User: The target is a VOC family protein from Acetobacteraceae: MSRFAFDHVHLRSPDPDATAAWFVEHFDCAPKGRNEGPSSLRVMLDLGGINVFIDRVPASTPGNPPAPFLGIEHLAVAVSGIDAIVEGMRAKGVRVVVEPNDVRPGTRIAFVEGPENVRVELLQRG

The starting minibinder is: SKKRRDRRVKLRVKYFNEAGQQVSVDVDLEGNTLNLIVKADVELTDAELEDAKQRAFEVLNRLGFGVNDKDDVTVTQKRVTKEELQ

All structures and binding outcomes here are computer predictions rather than measurements.

Binder L63, on the first helix, rests against target A20 and P31. Determine whether predicted binding rises after L63A.

Model: No, it is predicted to fall. Alanine keeps target P31 but no longer reaches A20, so the smaller side chain probably leaves a nonpolar patch partly uncovered. The start remains the baseline, the best design so far.

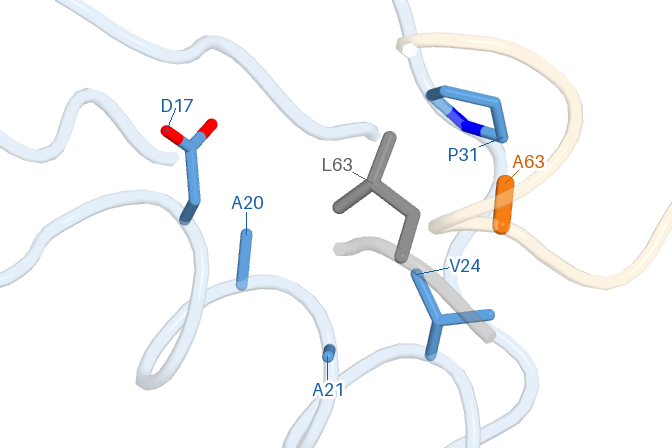
Binder L63A, with the old side chain in gray, the new one in orange, and target D17, A20, A21, V24 and P31 in blue. These views use one predicted model apiece and draw its polar contacts as dashes; the text counts only contacts that most of the models share.

User: Binder F16, on the first strand, lies against the target loop at G37 and P38. Is F16T worth it?

Model: Probably not; binding is predicted to fall sharply. This design has no reliable bound structure, but a short, polar threonine plausibly covers too little of the loop.

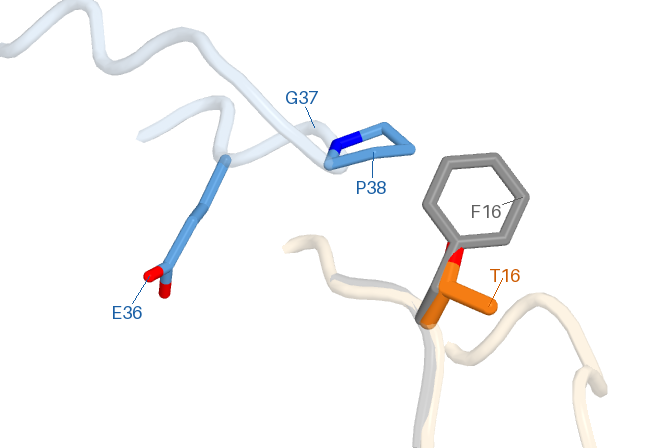
F16T overlaid on the baseline pose, beside target E36, G37 and P38.

User: R62, on the binder's first helix, touches target D17. Should I expect R62T to bind better or worse than the baseline?

Model: Worse; predicted binding drops. The binder's placement becomes uncertain. The likely cost is losing a long, positive side chain beside a negative aspartate.

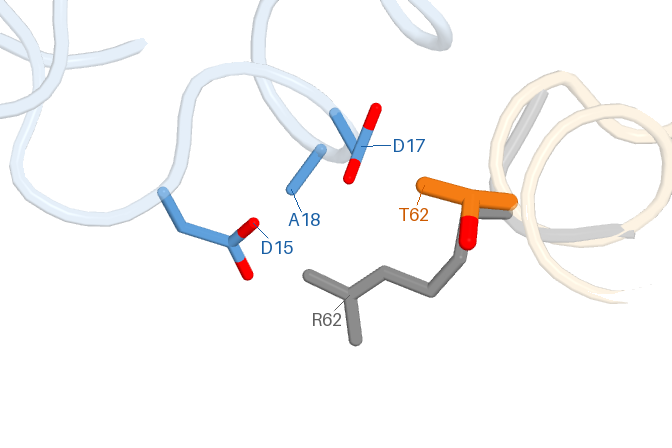
R62T overlaid on the baseline pose, near target D15, D17 and A18.

User: At that same contact with target D17, is R62D an upgrade or a downgrade?

Model: A large predicted downgrade, again without a trustworthy placement. Aspartate would put like charges side by side, which may be why it fares worse than neutral threonine. The baseline keeps R62.

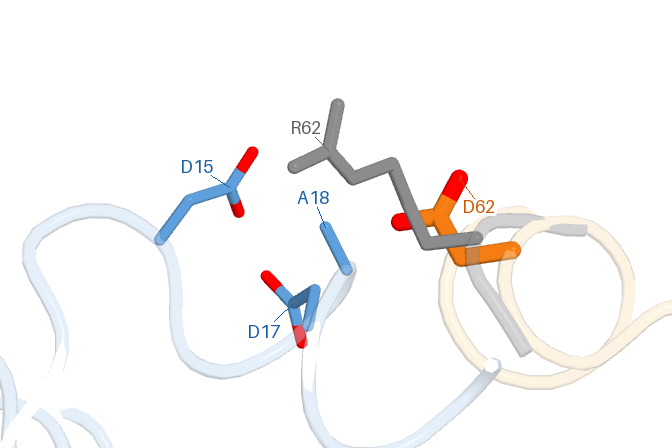
R62D with target D15, D17 and A18.

User: Binder R12, on the first strand, hydrogen-bonds backbone to backbone with target R34, and binder F65, in a loop, touches target P31. Determine whether predicted binding rises after R12Q with F65Y.

Model: Yes, it is predicted to rise, and both substitutions enter the baseline. Q12 keeps the backbone bond to target R34 and adds one to K32, while Y65 still meets P31. Longer pairing between the binder and target strands could explain the gain, but neither substitution can be credited alone.

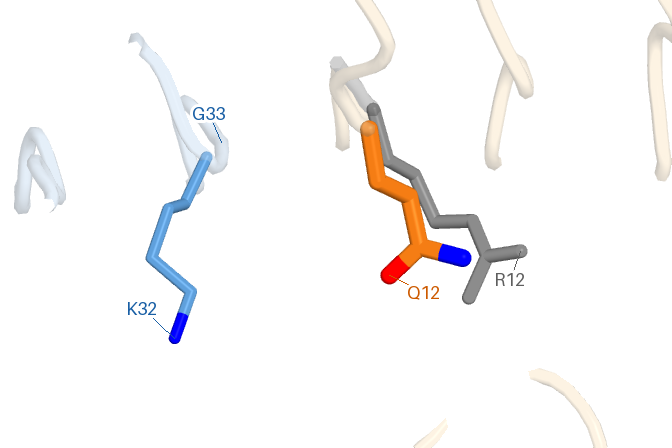
R12Q with target K32 and G33.

User: Binder L63 now touches target A20, A21 and P31. I'm thinking about L63R. Worth it?

Model: Probably not; a steep loss of binding is predicted, and the complex cannot be modelled reliably. A charged group probably suits this nonpolar patch poorly. Together with L63A, this suggests the position needs both bulk and hydrophobicity.

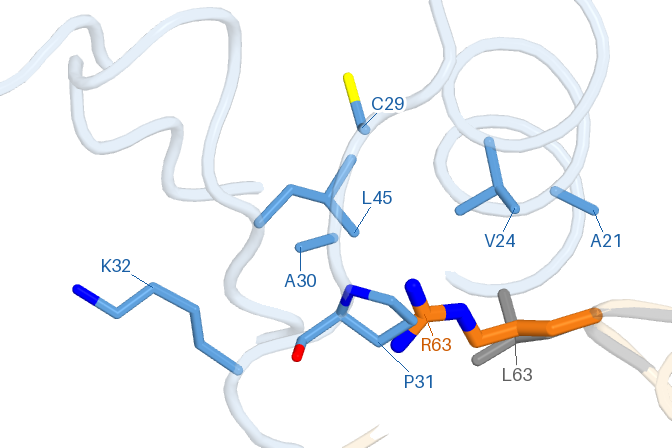
L63R overlaid on the baseline pose, among target residues including A21, V24 and P31.

User: Binder K14 pairs its backbone with target R34 and E36 and leans on N35, while binder F16 covers target G37 and P38. Is K14S with F16H expected to bind better or worse?

Model: Neither; predicted binding is about the same, so the baseline stands. S14 keeps the old contacts and adds a hydrogen bond to target N35, while H16 only grazes target E36, G37 and P38. A gain at one site may offset a loss at the other.

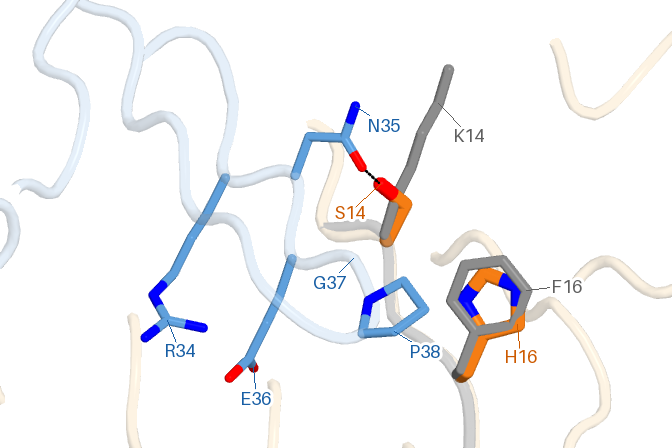
K14S and F16H along target R34 through P38.

User: Is K14N alone, at that same contact with target R34, N35 and E36, an upgrade or a downgrade?

Model: A predicted upgrade, and it joins the baseline. N14 preserves the backbone pairing and the packing against target N35, and also hydrogen-bonds to N35. Serine makes such a bond too, so a compact polar side chain seems to suit this neighbor better than a long lysine.

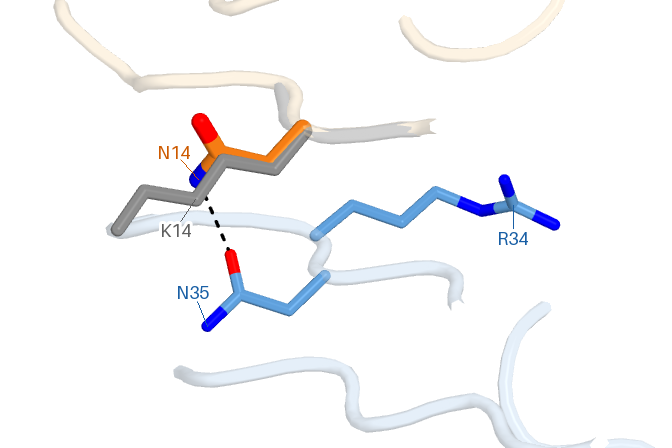
K14N with target R34 and N35.

User: In the binder's loops, R5 touches target V24 and Y65 touches target P31. Determine whether predicted binding rises after R5A with Y65Q.

Model: No, it is predicted to fall a long way. Neither new residue holds a lasting contact with the target, and binder L63 loses target A21. Uncovering this nonpolar surface is the likely cause, though the blame cannot be divided between the substitutions.

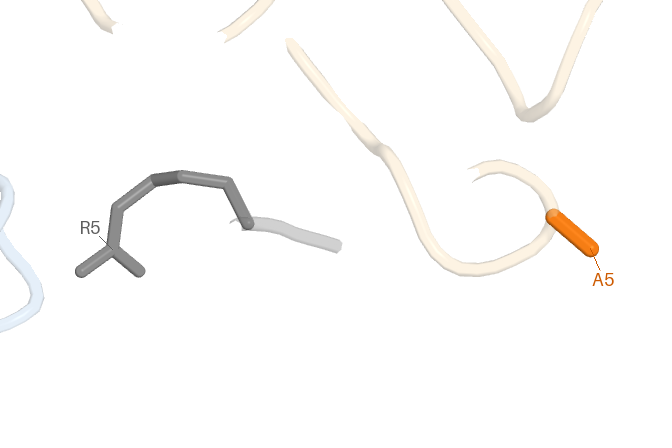
R5A, with the old binder overlaid on the new pose and no target residue near enough to draw.

User: Binder V13, on the first strand, just brushes target R34, and binder Y65 sits on target P31. Is V13Y with Y65F worth it?

Model: Not for binding; no change is expected, and neither is kept. Y13 lies against target R34 and hydrogen-bonds to E36, F65 touches target V24 and P31, and binder L63 loses target A21. The added contacts bring no net gain. Either aromatic ring seems workable at binder position 65, although V13Y could mask a difference.

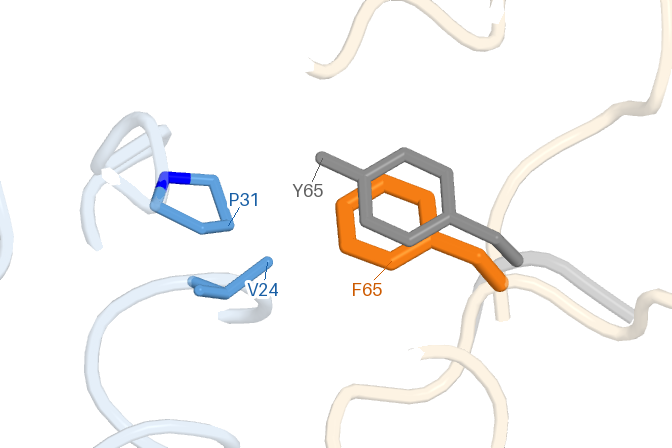
Y65F with target V24 and P31.

User: On the binder's first strand, V9 touches target P31, and N14 bonds to target R34, N35 and E36. Would V9W with N14G be predicted to bind better or worse?

Model: Worse; predicted binding drops. W9 reaches target A30 as well as P31. G14 keeps the backbone pairing but loses target N35. That loss and glycine's flexibility within a strand are plausible causes, but the bulky tryptophan may also contribute.

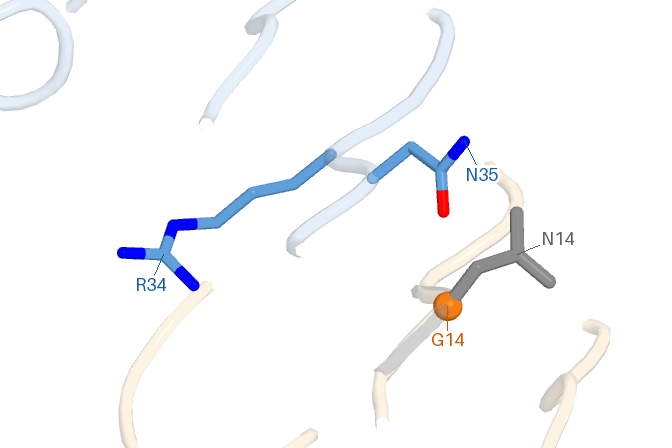
N14G with target R34 and N35.

User: Binder Q12 pairs with the backbone of target K32 and R34. Is Q12N an upgrade or a downgrade?

Model: Neither; it is predicted to be a sideways move, so Q12 stays. Asparagine makes the same bonds. Because they run through the backbone, shortening the side chain probably matters little.

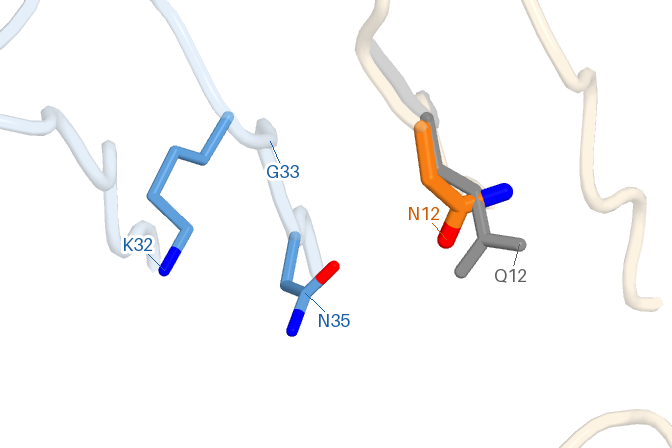
Q12N with target K32, G33 and N35.

User: Binder L11, on the first strand, lies across target P31, K32 and G33. Determine whether predicted binding rises after L11K.

Model: No, it is predicted to fall sharply. No dependable bound arrangement emerges. Lysine would probably have to bury its charge where leucine offers a nonpolar surface.

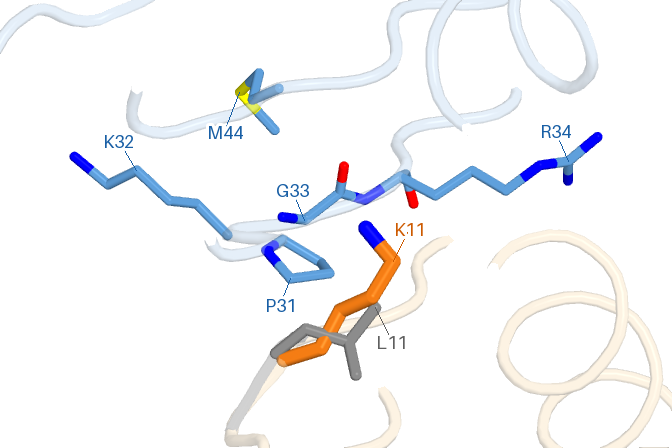
L11K overlaid on the baseline pose, near target P31 through R34 and M44.

User: Back to binder F16, against target G37 and P38. I'm thinking about F16L. Worth it?

Model: Not for binding; no change is expected, and F16 stays. Leucine gives up target G37 but holds P38. Given how poorly threonine fares, the position seems to need enough reach to meet the proline, with or without an aromatic ring.

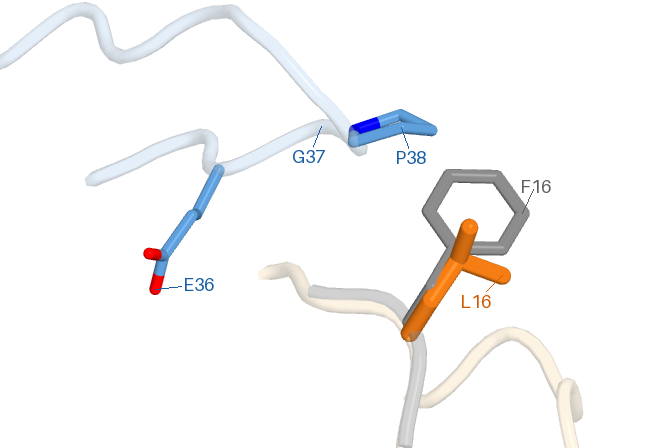
F16L with target E36, G37 and P38.

User: I'm deciding whether to order L11M, which replaces the binder leucine over target P31, K32 and G33. Is it expected to bind better or worse than the baseline?

Model: Better; predicted binding improves, and M11 is carried forward. Methionine touches the same target residues, while binder L63 loses target A21, so the contacts do not explain the gain. A flexible side chain without lysine's charge may simply fit this surface more closely.

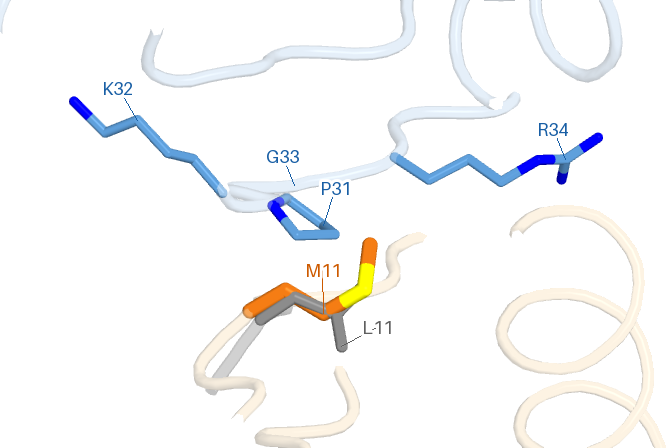
L11M with target P31, K32, G33 and R34.

User: Binder K10, on the first strand, only skims target P31 and K32. Is K10V an upgrade or a downgrade?

Model: Neither; the prediction is a sideways move, and K10 stays. Valine is just as peripheral, which probably explains the tolerance. Elsewhere, binder R4 gains a salt bridge to target E25 and binder L63 regains target A21, without a net benefit.

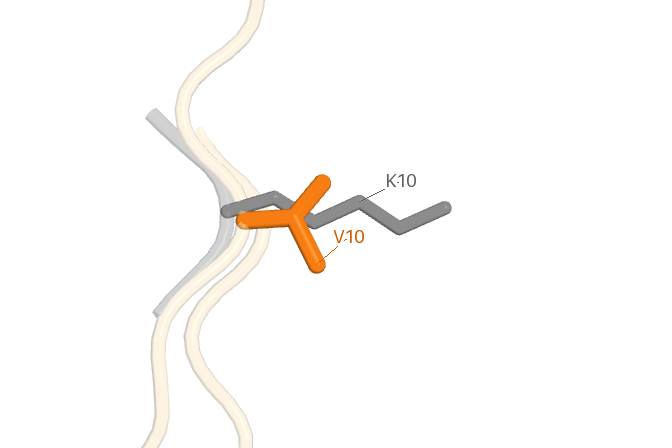
K10V, with no target residue near enough to draw.

User: Which design is best overall?

Model: The one carrying L11M, R12Q, K14N and F65Y. It is predicted to bind far better than the start, and its interface is modelled with confidence. Its sequence is: SKKRRDRRVKMQVNYFNEAGQQVSVDVDLEGNTLNLIVKADVELTDAELEDAKQRAFEVLNRLGYGVNDKDDVTVTQKRVTKEELQ

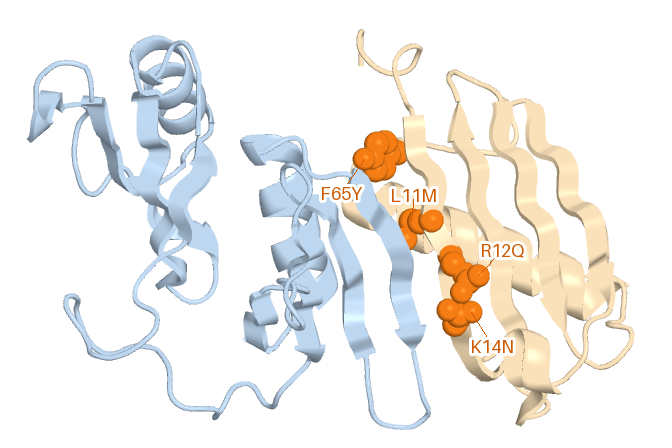
The whole final complex, with the target in pale blue, the binder in pale orange and the side chains that differ from the start as orange spheres.

User: What does this target want from a binder?

Model: The predictions favor a binder strand whose positions 12 and 14 pair with the backbone of target K32, R34 and E36. Glutamine and asparagine serve equally at 12, while 14 favors asparagine, which can hydrogen-bond to target N35.

They also favor nonpolar cover around target P31, supplied by binder V9, methionine at 11, leucine at 63 and probably an aromatic ring at 65. Binder position 16 suits phenylalanine or leucine against target P38. Binder position 62 favors arginine, which forms a salt bridge with target D17 in the best design.

On the binder, the predictions argue against positive charge at 11 or 63, alanine at 63, threonine at 16, and threonine or especially aspartate at 62. Stripping the loop contacts at 5 and 65 together is also disfavored, as is combining tryptophan at 9 with glycine at 14.